Side-chain swaps in a minibinder against a DUF1801 domain-containing protein

The target was a DUF1801 domain-containing protein from Sphingomonadaceae.

Target sequence: MQTAGDRNAASVEAYIDSIDEKRRDEFRAAFDSLSAQVPDGYDLNMTWGFPTFEVPMDVSGPTYNKKPLMFAALAAQKNHLGLYVMCAYMSEDRMARLEQAWKAHGSKLDRGKACIRFKSNDEVPWDAVGREIDLTPAEFADAATKARDEAIGKGKRA

Starting binder sequence: GDEELAAIINRRAPELPPDVKRYLIRVYRQDIIEAVEQGSTDEEMEVLLLYGASSAPEEEVAKQ

Backbone model:
Amino acid sequence: MQTAGDRNAASVEAYIDSIDEKRRDEFRAAFDSLSAQVPDGYDLNMTWGFPTFEVPMDVSGPTYNKKPLMFAALAAQKNHLGLYVMCAYMSEDRMARLEQAWKAHGSKLDRGKACIRFKSNDEVPWDAVGREIDLTPAEFADAATKARDEAIGKGKRA
Amino acid sequence: GDEELAAIINRRAPELPPDVKRYLIRVYRQDIIEAVEQGSTDEEMEVLLLYGASSAPEEEVAKQ
């Protein structure tokens, strides 16, 4: 059962080294694939307890909880790898396109609300992920603000 | 209802201030419900709640 990465790891490499040997190569392949798709300008840190591409604070401005805004992340969870792509979380159109891309790739999209789950790197059409996350830090920060403001408006009417 | 949502938030993000927790219930109610229905793990729920809290505008939290 000890397949989850160490959320207290001090660096991305320490996190990867903490992953159970059977899953480590698969995680590294997925992380390399995600890294290749993430646009320039994001910071890579362990702020959320797993490798996270974050918006620099000088782009987004300060956040309420002092954590940089998450753009994309990869976690080794107990029973799966977890891909967090916040562009898709905030956009049902992007998520729908990803679902179609999974189908075209021969896979079934396994998602929670903010997470895409997979066990093998081969399940993921990384080029399609790249197309959906092709936003600069400034573009993503603007999109996140608009999505948040829309959610605030809907909550007031609820 | 709101009591169930409050219990989820208190369990997964206990250190959030009460006004931020009320903000999350008001603004992200449906997202939290969907996350539960979709079988979200504890880690996935924590990420969702803390992401919502991190993006929270101070003025909206203060309105609570």

All structures, and all effects of swaps on binding, were computed rather than measured.

In round 1, a swap of L to F at position 50, in the binder's third helix, was predicted to be neutral. Both side chains rested against target W48, and a new hydrogen bond from binder S54 to target N65 brought no evident advantage. The starting design was retained.

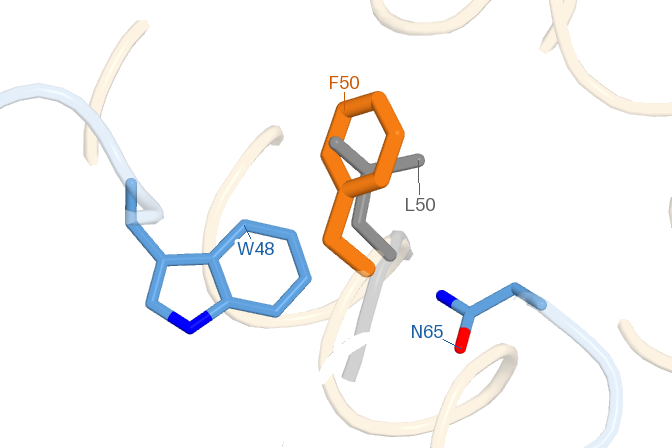
L to F at position 50, with the old side chain in gray, the new one in orange, and target W48 and N65 in blue. Throughout, dashed lines are the polar contacts of just the one model drawn; the discussion ignores those that don't recur across predictions.

Round 2 combined G to M at position 39, in the loop before the third helix, with L to K at position 50. The pair was predicted to be strongly deleterious. Binder G39 had only grazed target R117, and the variant could not be placed reliably on the target. A charge beside target W48 or the loss of a flexible loop glycine may have been responsible.

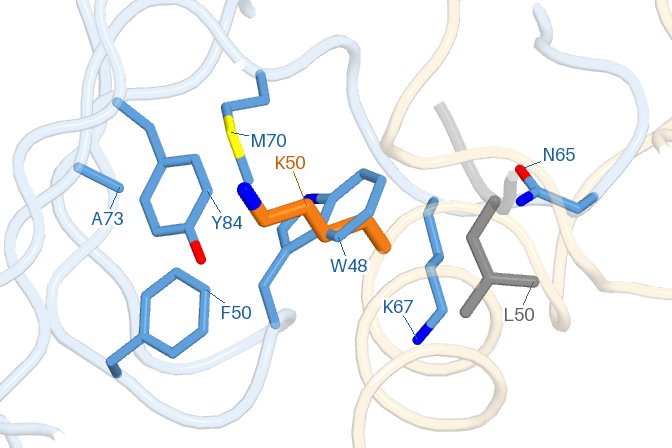
L to K at position 50, overlaid on the earlier design's pose near target W48, F50 and N65.

Round 3, S to P at position 55 at the end of the third helix, was predicted to weaken binding greatly. The serine's backbone had formed a hydrogen bond with target R148, whereas the variant had no dependable bound arrangement. Proline lacks an amide hydrogen and restricts the backbone, so it may have distorted this turn.

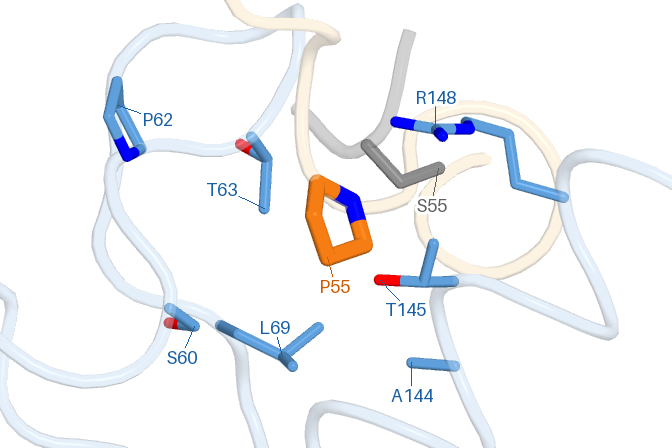
S to P at position 55, with target L69, A144 and R148.

In round 4, V to A at position 20, in the second helix, was predicted to be beneficial, and the variant became the best design so far. Alanine kept the valine's contact with target Y64, while binder L48 gained one with target K113. The smaller side chain may have let the binder settle differently, although the contacts gave no clear explanation.

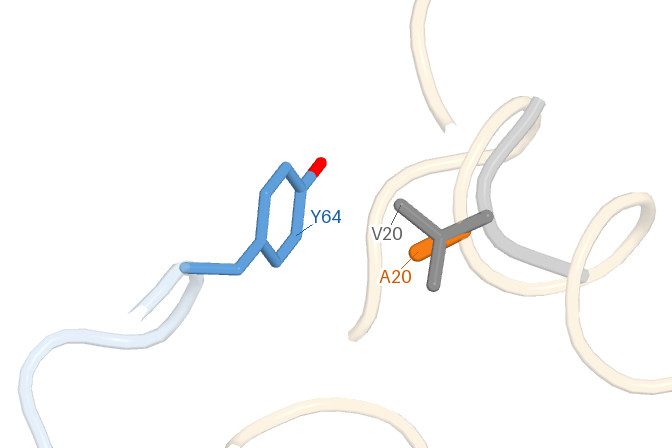
V to A at position 20, beside target Y64.

Round 5 swapped A to G at position 35, also in the second helix, and was predicted to weaken binding. Neither residue made more than marginal contact with target K113. The cost may instead have come from glycine's tendency to destabilize helices.

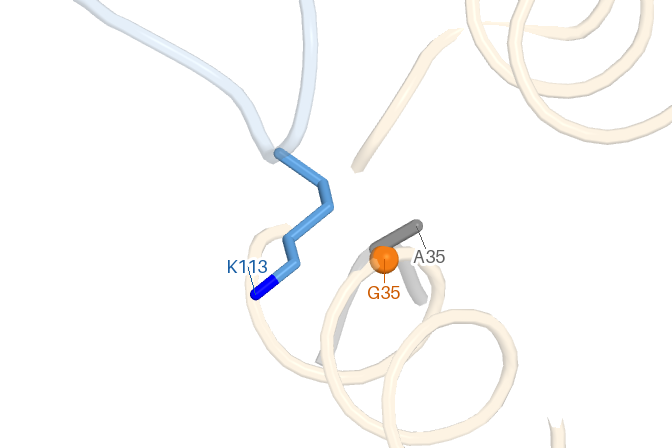
A to G at position 35, beside target K113.

A large loss of binding was predicted in round 6 for E to L at position 44, in the third helix. The glutamate had formed a salt bridge with target R117 and a hydrogen bond with H80, while lying against Q77, Y84 and C115. Leucine can make neither polar interaction, which probably explains why no credible complex was obtained.

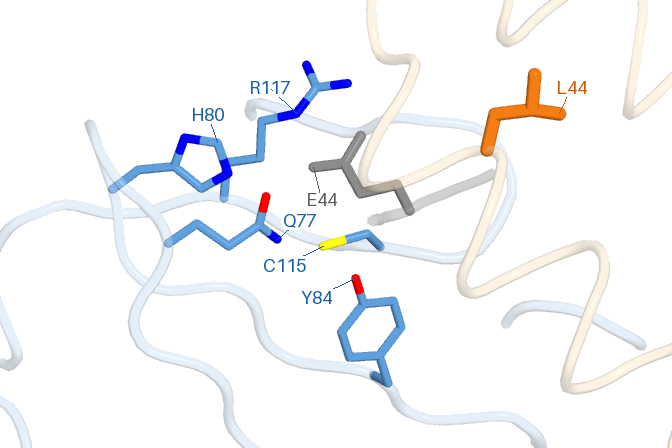
E to L at position 44, overlaid on the earlier design's pose among target Q77, H80, Y84, C115 and R117.

Round 7 paired L to V at position 48 with S to T at position 54, both in the third helix, and was predicted to be deleterious. Valine kept the leucine's contact with target K113 but no longer reached Y89. Threonine exchanged the serine's contact with target W48 for packing against T63, N65, K67 and L69, with a hydrogen bond to N65 and a backbone one to Y64. Elsewhere, binder Y51 reached target M90, and binder E44 lost its bond to target H80. The losses apparently outweighed the gains, but neither swap could be blamed individually.

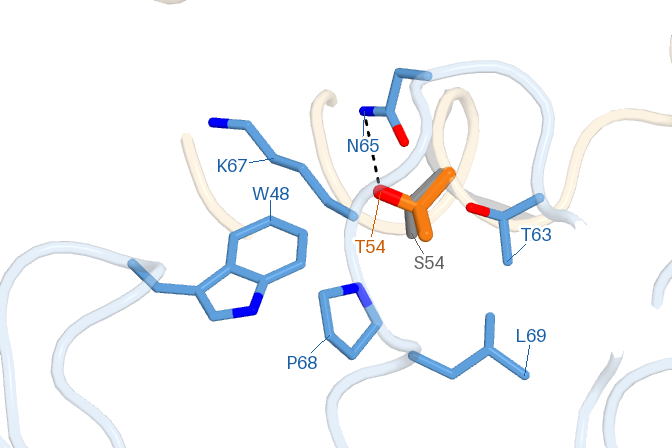
S to T at position 54, with target W48, T63, N65, K67 and L69.

In round 8, D to E at position 31, in the second helix, was predicted to weaken binding. The aspartate had packed against target Y89 and K113, forming a hydrogen bond with the former and a salt bridge with the latter. Glutamate kept only the salt bridge, and binder T41 and E44 lost hydrogen bonds to target Q77 and H80, respectively. Because the charge was unchanged, side-chain length appeared to matter.

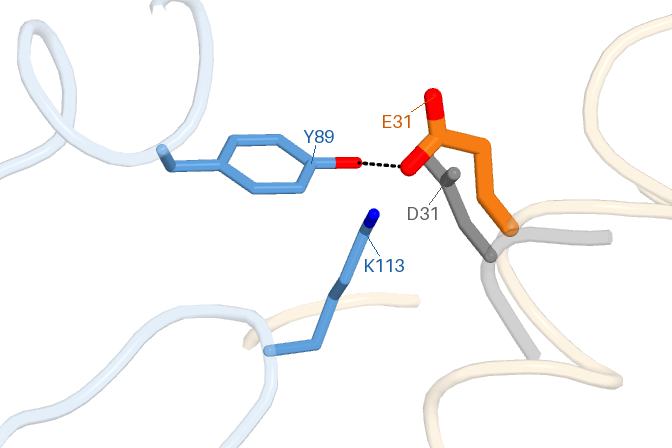
D to E at position 31, with target Y89 and K113.

Round 9 combined A to G at position 35 with Y to F at position 51, in the third helix. Together they were predicted to be neutral and were not carried forward. Position 35 still only brushed target K113. The tyrosine had contacted target M86 and Y89, and phenylalanine added M70, M90 and F140, while binder S54 gained hydrogen bonds to target N65 and the K67 backbone. Since the glycine alone had been unfavorable, phenylalanine seemed to offset it, perhaps because a ring without a hydroxyl better suited this methionine-rich pocket.

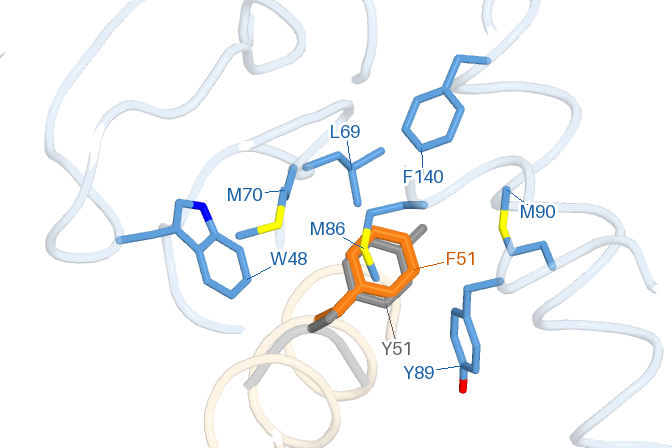
Y to F at position 51, among target M70, M86, Y89, M90 and F140.

The swaps in round 10, S to D at position 40 in the loop and E to Y at position 46 in the third helix, were jointly predicted to be deleterious. Where serine had hardly engaged the target, aspartate packed against G112 and K113, bonded to the K113 backbone and formed a salt bridge with R117. Tyrosine, however, replaced the glutamate's salt bridge to target R7 with simple packing. Binder E43 also lost contact with target F50, as did binder L48 with target K113. The separate effects of the swaps remained unresolved.

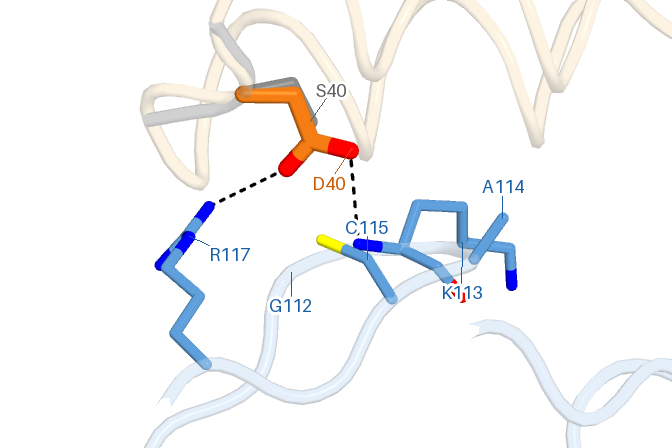
S to D at position 40, with target G112, K113 and R117.

Round 11 introduced E to W at position 34, in the second helix, which was predicted to weaken binding severely. Tryptophan lay against target R111 and K113 but gave up the glutamate's salt bridge to K113. Binder Q38 lost its contacts with target G112 and K113, and binder T41 its bond to target Q77. Both the missing charge and the added bulk may have contributed.

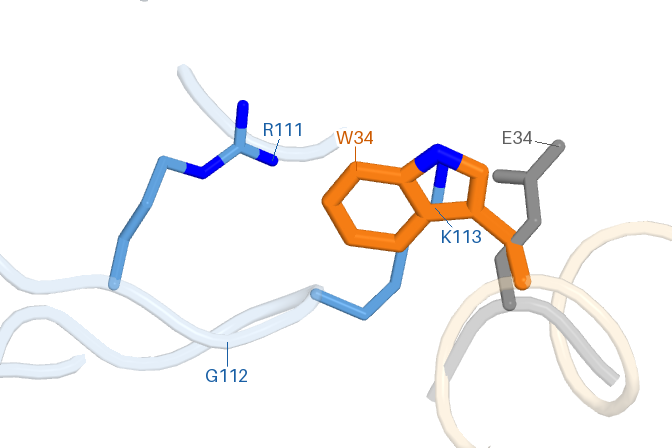
E to W at position 34, with target R111, G112 and K113.

In round 12, A to F at position 35 was predicted to be strongly deleterious. Unlike alanine, the ring packed against target K113 and A114, but binder D19, Q38 and T41 lost interactions with target Y64, G112 and Q77, respectively. Taken with the glycine result, this suggested that the position suited a small, helix-favoring residue.

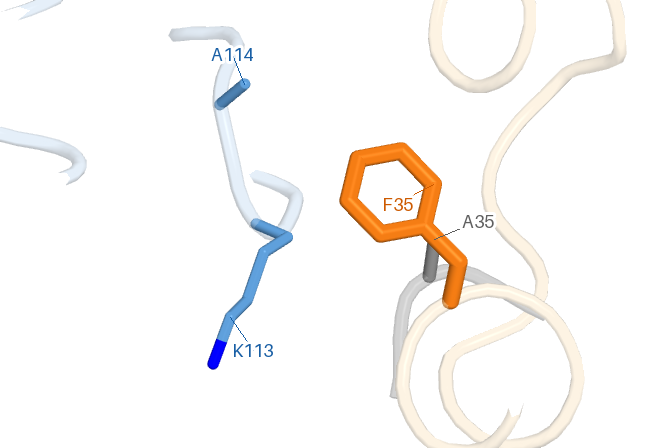
A to F at position 35, with target K113 and A114.

Round 13 joined Q to S at position 38, at the end of the second helix, with Y to F at position 51. The combination was predicted to strengthen binding, and both swaps entered the best design so far. Serine stayed against target G112 but lacked the glutamine's hydrogen bond to the K113 backbone. Phenylalanine again extended the ring's contacts to target M70, M90 and F140. That packing was a plausible source of the gain, in line with round 9, although the serine's share was unknown.

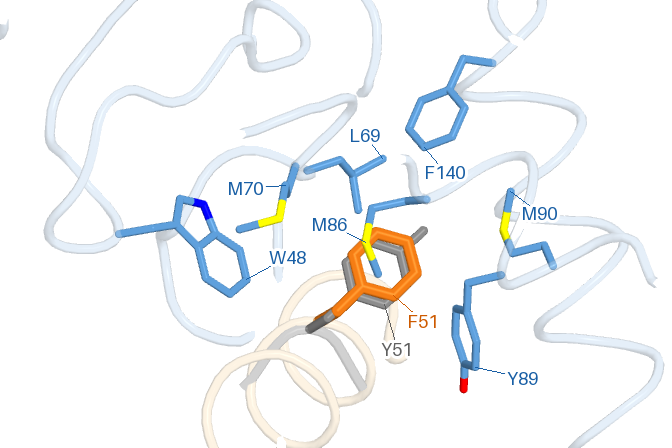
Y to F at position 51, with target M70, M86, Y89, M90 and F140.

In round 14, S to I at position 55 was predicted to be beneficial and was carried forward. Isoleucine preserved the backbone hydrogen bond to target R148 and added packing against L69, A144 and R148. Binder S54 gained a backbone hydrogen bond with target Y64, while binder F51 lost contact with target Y89. Isoleucine probably covered a nonpolar patch without the backbone constraints of proline.

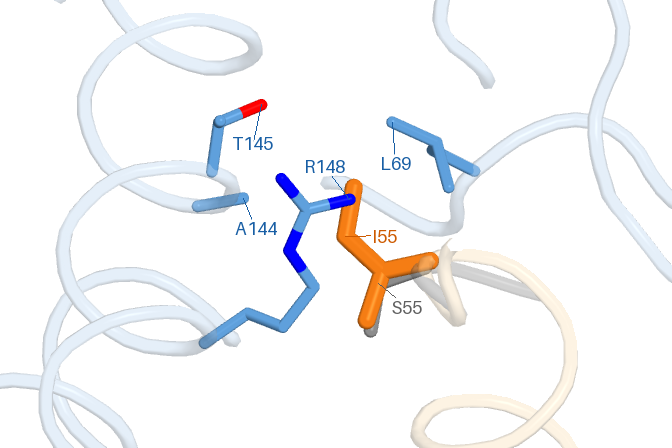
S to I at position 55, with target L69, A144, T145 and R148.

Weaker binding was predicted in round 15 for D to R at position 31. Arginine scarcely reached target Y89 and K113, forfeiting the aspartate's hydrogen bond and salt bridge, and binder S38 and T41 lost contacts as well. Repulsion from target K113 was a likely factor, and, as with glutamate, the longer side chain may have fitted poorly.

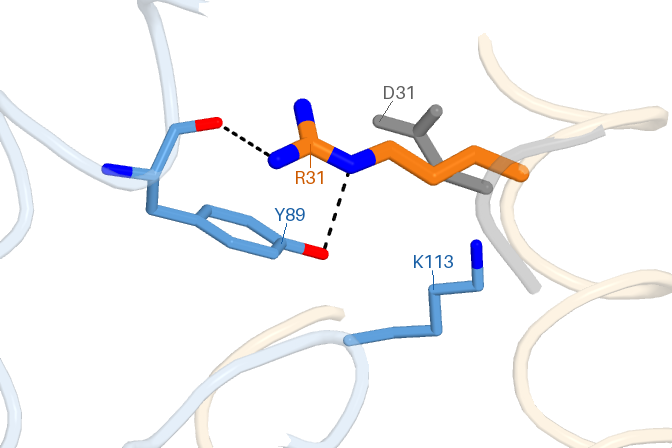
D to R at position 31, with target Y89 and K113.

Round 16, E to V at position 43 in the third helix, was predicted to be neutral and was not kept. Valine retained the glutamate's packing against target F50 and Q77 but lost the salt bridge to R7. Among other shifts, binder V47 gained contact with target M86, while binder E44 lost a hydrogen bond to target Q77. The salt bridge therefore seemed dispensable, or its loss was compensated.

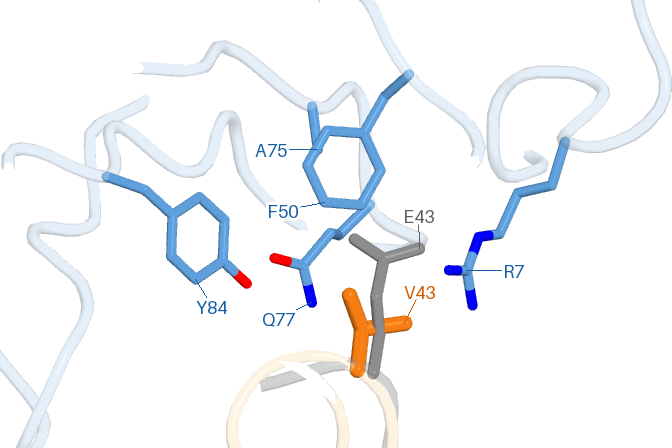
E to V at position 43, with target R7, F50 and Q77.

The best design overall came from round 14 and was predicted to bind far better than the starting design. It carried V to A at position 20, Q to S at position 38, Y to F at position 51 and S to I at position 55.

Final binder sequence: GDEELAAIINRRAPELPPDAKRYLIRVYRQDIIEAVESGSTDEEMEVLLLFGASIAPEEEVAKQ

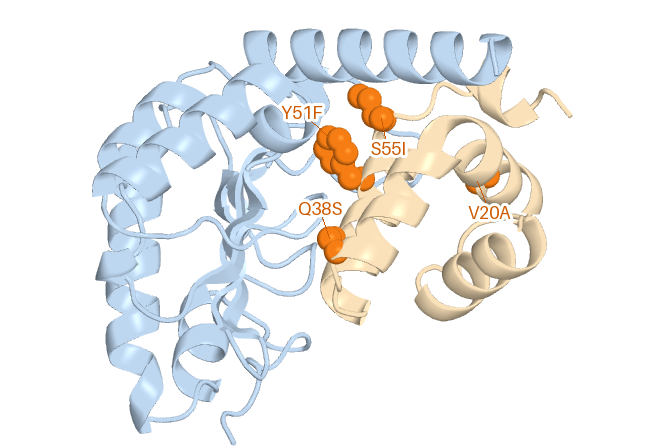
The whole final complex, with the target in pale blue, the binder in pale orange and the side chains that differ from the start as orange spheres.

Overall, the predictions favored a binder with a nonpolar face on its third helix and well-placed acidic residues nearby. That face called for phenylalanine at position 51, against target M70, M86, M90 and F140, and isoleucine at position 55, against target L69, A144 and R148. Binder V47, L48 and either leucine or phenylalanine at position 50 completed it. The favored acids were binder D31, facing target Y89 and K113, binder E34, also facing K113, and binder E44, facing target H80 and R117, whereas position 43 tolerated valine. Alanine was preferred at binder positions 20 and 35. The predictions disfavored a longer or positive side chain at position 31, tryptophan at 34, glycine or a bulky ring at 35, leucine at 44 and proline at 55. New contacts generally did not pay where the swaps also disrupted the polar interactions around target K113, H80 and Q77.